# Side-chain swaps in a minibinder for an HPt domain-containing protein

The target was an HPt domain-containing protein from Comamonadaceae.

Target sequence: MSAVPTNDAGNRYLNIAGALEQIGDEGALREMLPMVLDSLQRDVPAITELLTKGDVQGANHLLHPLKGFIPIFCTAELVAKVSEVEFMSKKGDAPMVAAAYATLAPELRVLEAEVAAYLGSPA

Starting minibinder sequence: GLKELLRSIGDEGLLKNIEMMNKFFKNLVRNLARNMTPGQRREFERIADEKLLAFAQELAERKDAGVPDDDEPEMSRELMQDIKETARRIQ

Here is the predicted structure of the unmutated complex.
Amino acid sequence: MSAVPTNDAGNRYLNIAGALEQIGDEGALREMLPMVLDSLQRDVPAITELLTKGDVQGANHLLHPLKGFIPIFCTAELVAKVSEVEFMSKKGDAPMVAAAYATLAPELRVLEAEVAAYLGSPA
Amino acid sequence: GLKELLRSIGDEGLLKNIEMMNKFFKNLVRNLARNMTPGQRREFERIADEKLLAFAQELAERKDAGVPDDDEPEMSRELMQDIKETARRIQ
């Protein structure tokens, strides 16, 4: 069925083990993840809307903080993808950024679902 | 302090990044301090606030100087480790 690699917790992009290593406290992790979820729910569609309007600078303004926090919680694969799109958005090449983000957005939705599933699971 | 710095930042992406990091670090500080005495907690929180302000100031200065922001995530990781080490030393 799925050939996509998953980590120890069965996630594609969410890296709980890495987050715990960096943060050192599961309680802190569980308090931080709702903020991540809220950011993804708000910003992923907002970036799409901004790019549809050709507002690459606005998209960069939302991609920049995303690039800043996901290395705490995500696999290196997703971190690299977000970093690439954020870098592209600095140059203002709207058609290329929109095309790249169209590929990235569903991956961020997978991350969102993984975070939501983790928060809905008993510890 | 940090509130004054945040009001001075014109780059919206940097501002949003610092605001998100501030929230993450405040949560981390609170959790690391859970077993500290009130006096230890006040000292730890004071030191952590100073480090967070210095971090935000450095990001702002690097932005103004045109330094690429490629290593901002690593700087955040380094700050996290510094705060964790500070908590160990205080306890």
């Amino acid at each position: 069925m799925s050939a996509v690699p998953t980590n120890d917790a069965g996630n594609r992009y969410l890296n709980i083990a890495g987050a715990l290593e960096q943060i050192g406290d599961e309680g802190a992790l569980r308090e931080m993840l709702p903020m991540v979820l809220d950011s993804l729910q708000r910003d992923v569609p907002a970036i799409t809307e901004l790019l549809t309007k050709g507002d690459v600078q606005g998209a960069n303004h939302l991609l920049h903080p995303l690039k800043g926090f996901i290395p705490i919680f995500c696999t290196a694969e997703l971190v690299a993808k977000v970093s690439e799109v954020e870098f592209m958005s600095k140059k203002g090449d709207a058609p290329m950024v929109a095309a790249a983000y169209a590929t990235l957005a569903p991956e961020l939705r997978v991350l969102e679902a993984e975070v939501a599933a983790y928060l809905g699971s008993p510890a | 302090g940090l509130k004054e710095l945040l009001r001075s930042i014109g780059d919206e992406g940097l501002l949003k990044n610092i605001e998100m990091m501030n929230k993450f670090f405040k949560n981390l500080v609170r959790n690391l301090a859970r077993n500290m005495t009130p006096g230890q907690r006040r000292e730890f929180e004071r030191i952590a606030d100073e480090k967070l302000l210095a971090f935000a100031q450095e990001l702002a200065e690097r932005k103004d100087a045109g330094v690429p922001d490629d290593d901002e995530p690593e700087m955040s990781r380094e700050l996290m480790q510094d705060i964790k080490e500070t908590a160990r030393r205080i306890q």

All structures and binding effects described here were predicted by computation, and none was measured.

## 1. K16T and E72L

The variant carrying K16T and E72L was far inferior to the starting design by the score. In the binder, Lys16 on helix 2 had rested against the target's Leu62 and Pro65, while Glu72 on helix 4 had hydrogen-bonded to target His64. Threonine has less reach than lysine, and a leucine side chain cannot hydrogen-bond. Either loss could have mattered, but the variant had no reliable modelled placement.

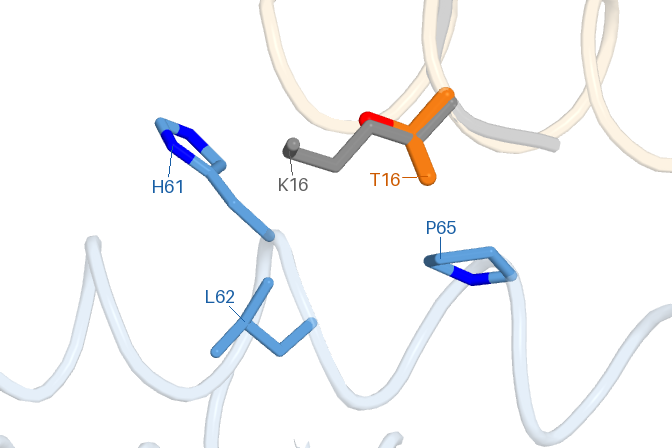
K16T overlaid on the earlier pose near target His61, Leu62 and Pro65, with the old side chain gray, the new one orange and target residues blue. In every panel, a dashed line is a polar contact in that particular model; the discussion ignores those that don't recur across predictions.

## 2. E12H and F24Q

Swapping in E12H and F24Q gave a far inferior score. Binder Glu12 had touched target His61, and binder Phe24 had occupied a hydrophobic patch formed by the target's Met32, Met35, Val36, Phe69, Ile72 and Phe73. No dependable complex emerged afterwards. Putting a polar amide in that patch was probably the greater cost, although the swaps were not tested separately.

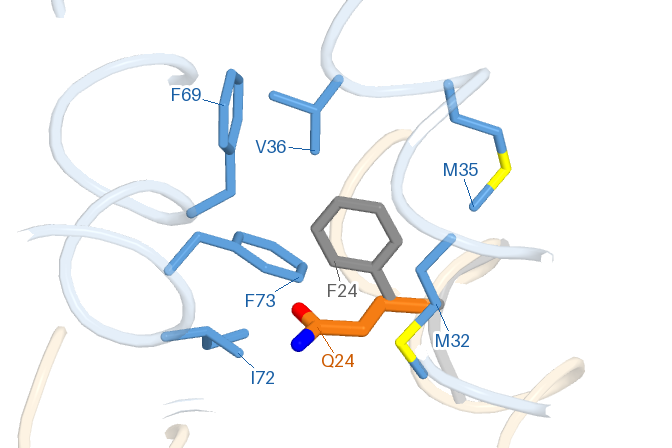
F24Q overlaid on the earlier pose, among target Met32, Met35, Val36, Phe69, Ile72 and Phe73.

## 3. M21L and P73W

With M21L and P73W, the design was inferior by the score. Binder Met21 had reached target Phe69, whereas the shorter, branched leucine held no consistent contact. Binder Pro73 had only grazed the target's Lys67, Gly68 and Pro71, and tryptophan settled against Pro71. The added packing either failed to repay the lost methionine contact or carried a cost of its own.

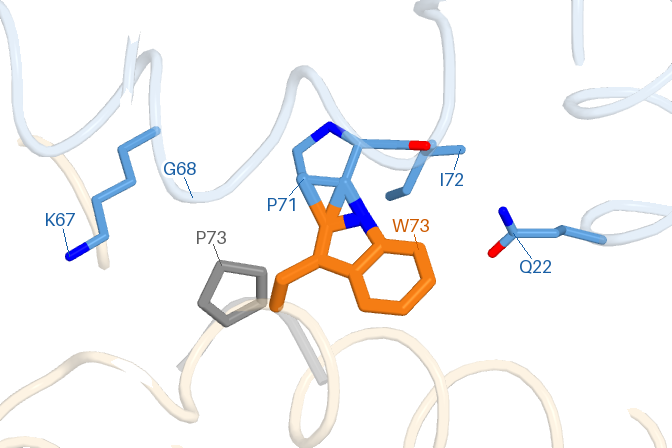
P73W beside target Gln22, Lys67, Gly68, Pro71 and Ile72.

## 4. E72T and P73L

The neighbouring swaps E72T and P73L proved far inferior by the score, and the binder could not be placed with confidence. Threonine was probably too short to keep the hydrogen bond from binder Glu72 to target His64. Replacing the proline, which made little contact itself, may also have altered the local shape of helix 4.

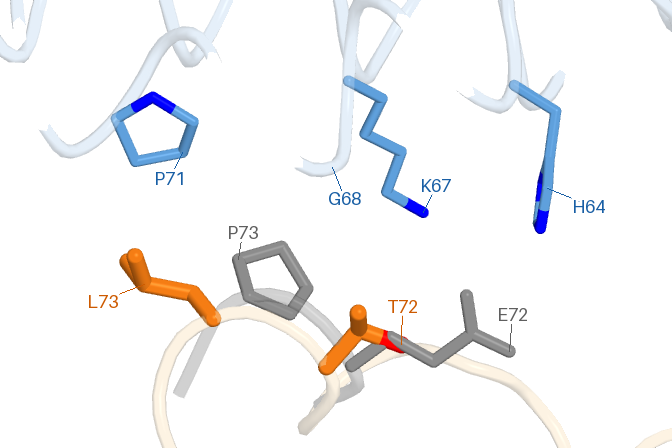
E72T and P73L with target His64, Lys67, Gly68 and Pro71.

## 5. G13N and N31R

By the score, G13N with N31R was inferior to the running best, still the starting design. Where binder Gly13 had made only glancing contact, asparagine hydrogen-bonded to target Asn60 and met His61 and His64. Binder Asn31 had touched target Ala28 and hydrogen-bonded to Glu31; arginine formed salt bridges with the target's Asp25 and Glu31 and lay over Gly27 and Ala28.

Elsewhere, the binder's Lys16, Asn17 and Phe24 lost contact with target Leu62, Pro65 and Ile72, respectively. The larger side chains may have gained their polar contacts by shifting helix 2 away from nonpolar ones.

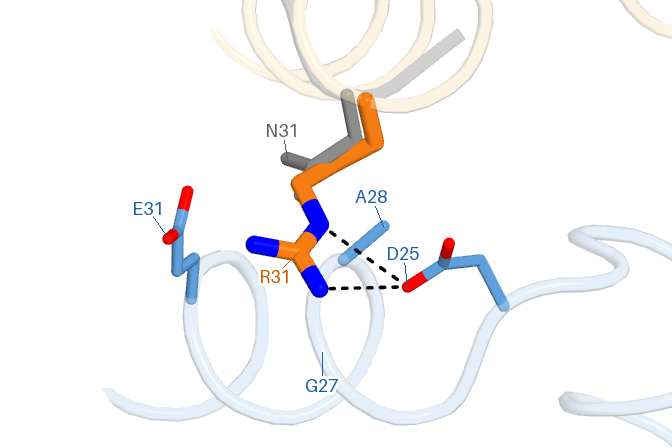
N31R with target Asp25, Gly27, Ala28 and Glu31.

## 6. E12T and R77G

An inferior score followed the swaps E12T and R77G. Threonine touched target His61 as glutamate had, and binder position 77 remained only marginally in contact with target Gln22, so the local contacts explained little. Binder Phe24 did lose target Ile72. Glycine and threonine both favor helices less than the residues they replaced, which may have contributed.

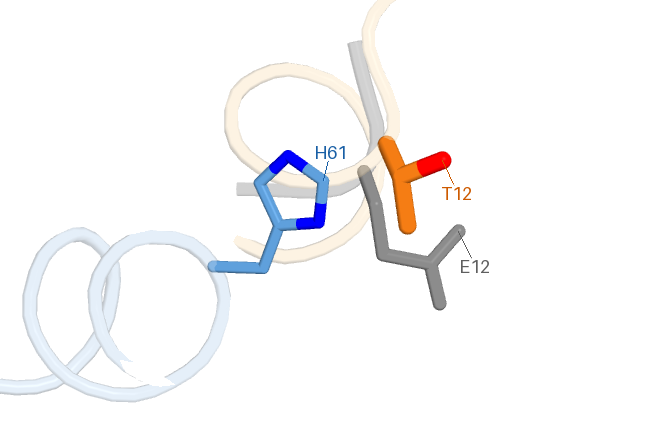
E12T next to target His61.

## 7. M20V and N27Y

The M20V and N27Y variant was far inferior by the score. Binder Met20 had lain against target Phe69, and binder Asn27 against target Met32. Valine may have fallen short of the aromatic ring, or tyrosine may have crowded the interface. The predicted arrangement was too uncertain to distinguish these possibilities.

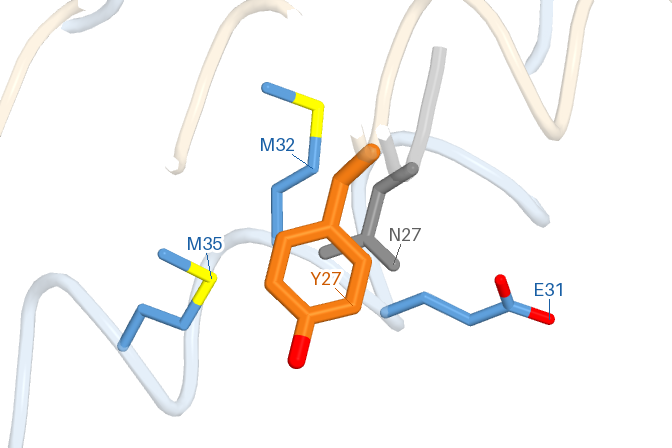
N27Y near target Glu31, Met32 and Met35.

## 8. P73F

On its own, P73F was inferior by the score. The new ring packed against the target's Pro71 and Ile72, where proline had made little contact, but binder Phe24 lost target Met35, Val36 and Phe69. Bulk at binder position 73 apparently unsettled the central hydrophobic contact. The earlier tryptophan and leucine variants were consistent with a cost for bulk here, though each carried a second swap.

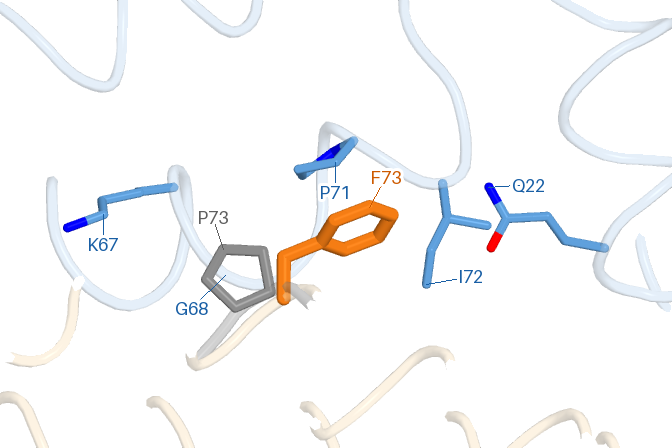
P73F beside target Gln22, Lys67, Gly68, Pro71 and Ile72.

## 9. M80T

The single swap M80T left the design far inferior by the score. Binder Met80 had stretched from helix 4 to the target's Gln22, Ile23 and Ile72; with threonine, no trustworthy binding geometry was predicted. A long, flexible, nonpolar side chain seemed necessary to span these two segments of the target, a role that suits short, polar threonine poorly.

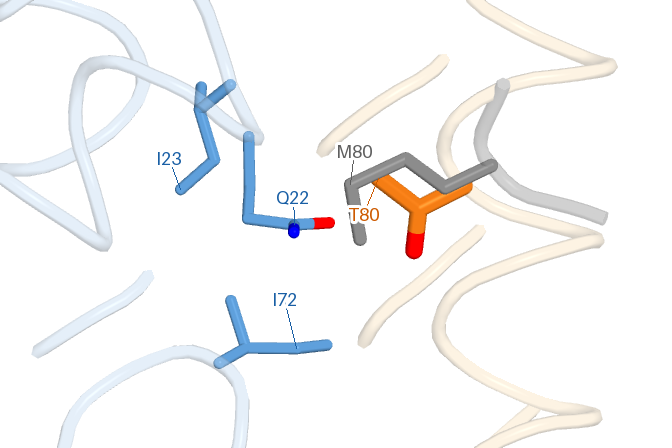
M80T with target Gln22, Ile23 and Ile72.

## 10. L28K

L28K was inferior to the running best by the score. Binder Leu28 had sat at the edge of contact with target Ile23 and Met32. Lysine hydrogen-bonded to the backbone of target Gln22, but binder Lys84 lost its own bond to that backbone, and binder Met80 also parted from Gln22. The swap in effect traded one hydrogen bond for another, probably at the cost of placing a charge near nonpolar side chains.

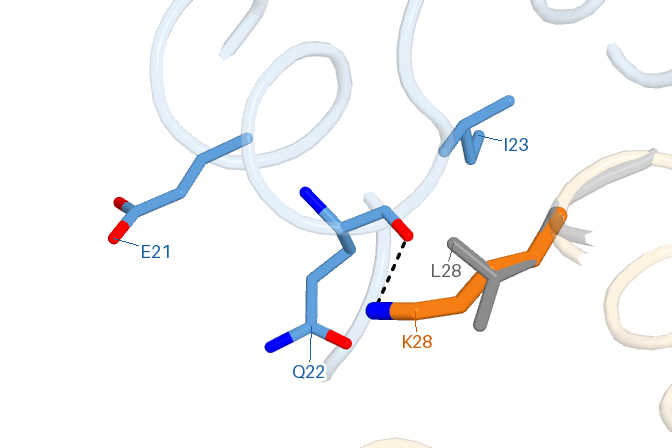
L28K near target Glu21, Gln22 and Ile23, with the old binder overlaid on the new pose.

## 11. N17L

N17L was far superior by the score and became the running best. Binder Asn17 had touched target Pro65, and leucine covered both Pro65 and Gly68. Neither target residue offers a side-chain hydrogen-bonding partner, so a nonpolar group plausibly suited this surface better than an amide.

The wider interface also adjusted. The binder's Met21, Asn27 and Leu28 gained contacts with target Ile72, Met35 and Ile23, respectively. Binder Phe24 lost target Ile72, and binder Met80 and Lys84 lost their contacts with target Gln22, so those losses did not by themselves rule out a better score.

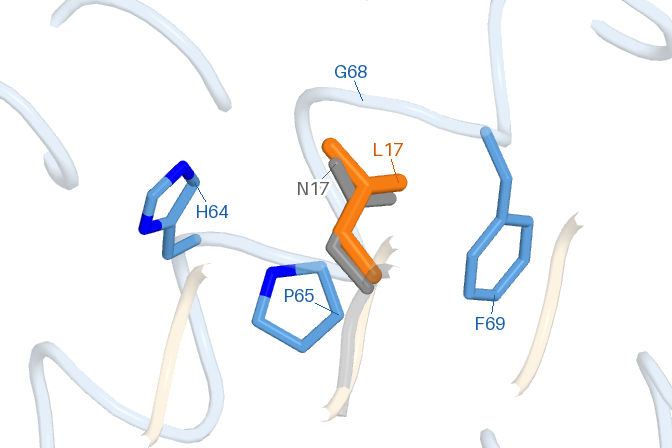
N17L with target His64, Pro65, Gly68 and Phe69.

## 12. E12Q and R34N

Added to the N17L design, E12Q and R34N produced a far inferior score. Binder Arg34 had formed a salt bridge with target Asp25 in the starting design, something a short, neutral asparagine could not reproduce. Glutamine removed the binder's negative charge beside target His61. Lost electrostatic attraction was a plausible cause, but with two swaps and no reliable complex it could not be assigned to either site.

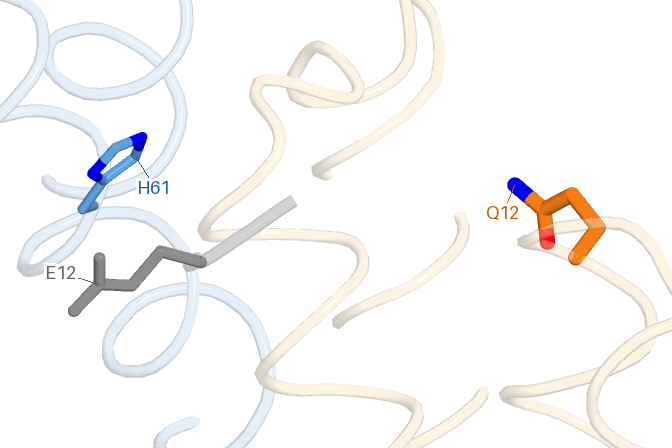
E12Q overlaid on the earlier pose, next to target His61.

## 13. E72Q

The E72Q variant was far inferior to the running best by the score. Binder Glu72 had both hydrogen-bonded to target His64 and packed against it, whereas glutamine merely brushed target Gly68. Binder Asp69 picked up a hydrogen bond to His64, binder Asn27 moved from target Met35 to Met32, and binder Leu28 lost Met32. Because glutamine nearly matches glutamate in size, the result pointed to the carboxylate itself, in keeping with the variants containing E72L and E72T.

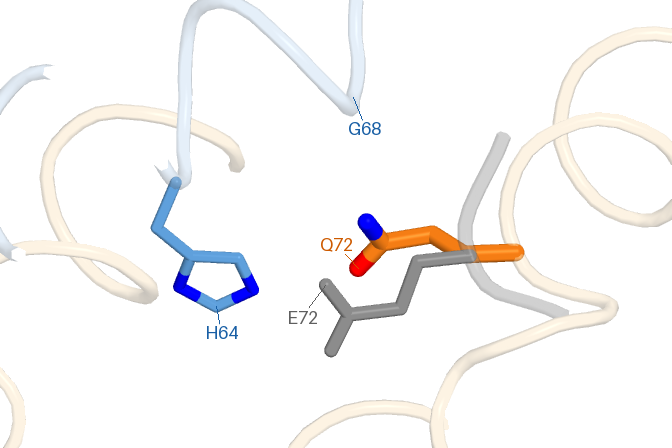
E72Q with target His64 and Gly68.

## 14. N27V and N31H

Together, N27V and N31H were superior by the score, and both joined N17L in the running best. Binder Asn27 had hydrogen-bonded to target Glu31 and touched Glu31 and Met35; valine gave up that bond and nestled among the target's Ala28, Glu31 and Met32. At binder position 31, histidine retained the contact with target Ala28 and the hydrogen bond to Glu31 while extending over Asp25 and Gly27. Closer packing was a likely explanation, although neither swap could be credited alone.

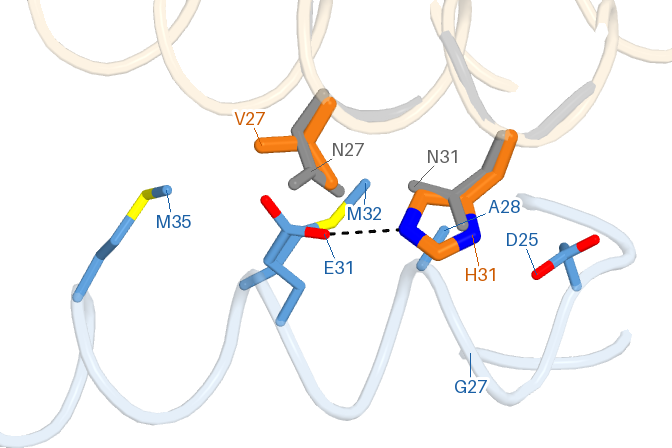
N27V and N31H with target Asp25, Gly27, Ala28, Glu31, Met32 and Met35.

## 15. R30K

R30K left the score essentially unchanged and was not carried forward. Both arginine and lysine at binder position 30 formed a salt bridge with target Glu31. A positive charge on a long side chain appeared sufficient for this pairing, with no evident need for arginine's guanidinium group.

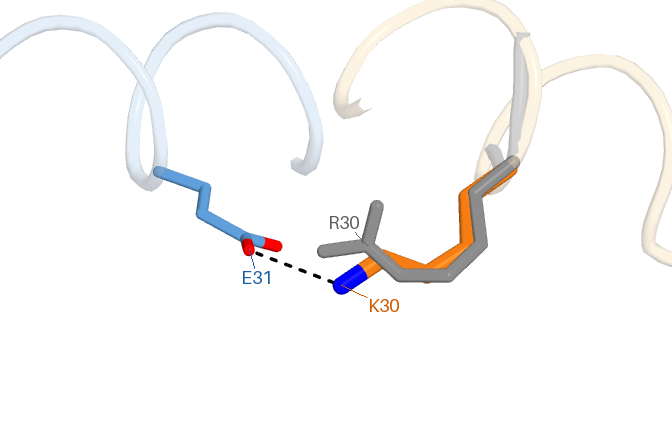
R30K next to target Glu31.

## 16. R77Y

By the score, R77Y was about level with the running best, which kept its arginine. Binder Arg77 had rested on target Gln22 and Pro71, and tyrosine retained only Gln22. The binder's Gln81 and Lys84 gained hydrogen bonds to the backbone of target Gln22, and binder Val27 reached target Met35. Meanwhile, binder Leu28 lost target Ile23 and Met32, and binder Ser76 lost its bond to the backbone of target Gly68. These changes seemed to cancel.

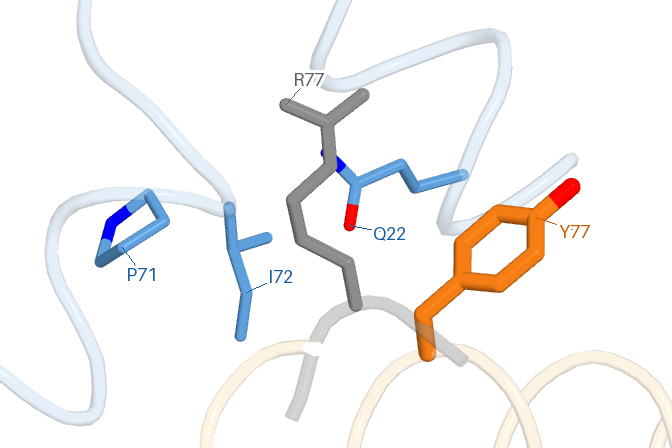
R77Y with target Gln22, Pro71 and Ile72.

## 17. V27F

Introducing V27F made the design inferior by the score. Phenylalanine kept valine's contacts with target Glu31 and Met32 but exchanged Ala28 for Met35. The binder's Met20 and Lys23 also gained target Met35, and binder His31 packed against target Glu31. Binder Leu28 and Ser76 lost the same contacts as in the R77Y variant, so those losses alone did not explain the decline. The large ring may have fitted this site less well than valine.

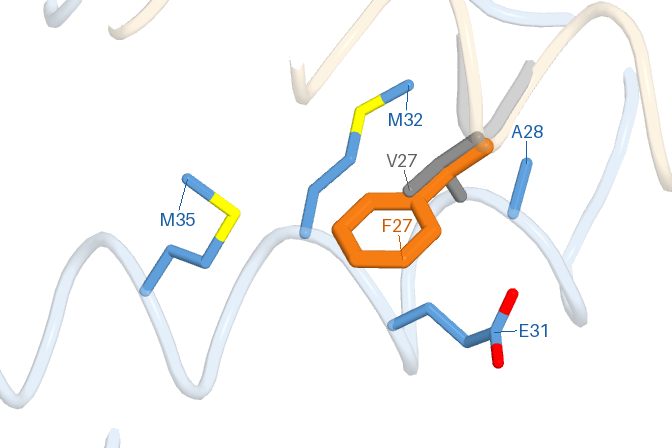
V27F with target Ala28, Glu31, Met32 and Met35.

## The best design and what the predictions favored

The overall best design carried N17L, N27V and N31H. It was far superior to the start by the score, and its interface was predicted with confidence.

Final sequence: GLKELLRSIGDEGLLKLIEMMNKFFKVLVRHLARNMTPGQRREFERIADEKLLAFAQELAERKDAGVPDDDEPEMSRELMQDIKETARRIQ

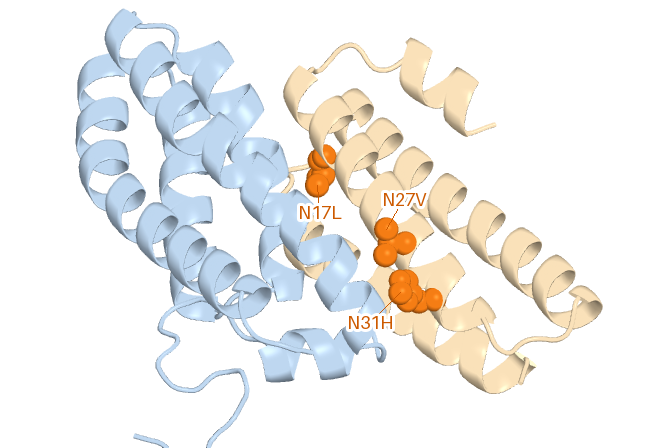
The final complex, with the target pale blue, the binder pale orange and the N17L, N27V and N31H side chains as orange spheres.

The predictions favored a nonpolar face along binder helix 2. Leu17 over target Pro65 and Gly68 gave the clearest gain. The binder's Met20 and Met21 met target Phe69, its aromatic Phe24 filled the adjoining hydrophobic patch, and its Leu28 covered target Ile23 and Met32. Compact Val27 and hydrogen-bonding His31 were favored as a pair. On binder helix 4, single swaps supported a long nonpolar side chain at position 80, facing target Ile72, and a carboxylate at position 72, facing target His64.

Around this core, the preferred design kept positive charges at binder positions 30 and 34, opposite target Glu31 and Asp25, and glutamate at position 12, beside target His61. Lysine served at binder position 30, and tyrosine was tolerated at 77. The evidence for binder positions 12, 20, 21, 24 and 34 came only from paired swaps and was less certain.

The predictions disfavored polar or charged replacements on the binder's nonpolar face, neutralizing its Glu72, and bulky rings at its positions 27 and 73. They favored side chains sized to their site over larger ones that added local contacts while disturbing the packing elsewhere.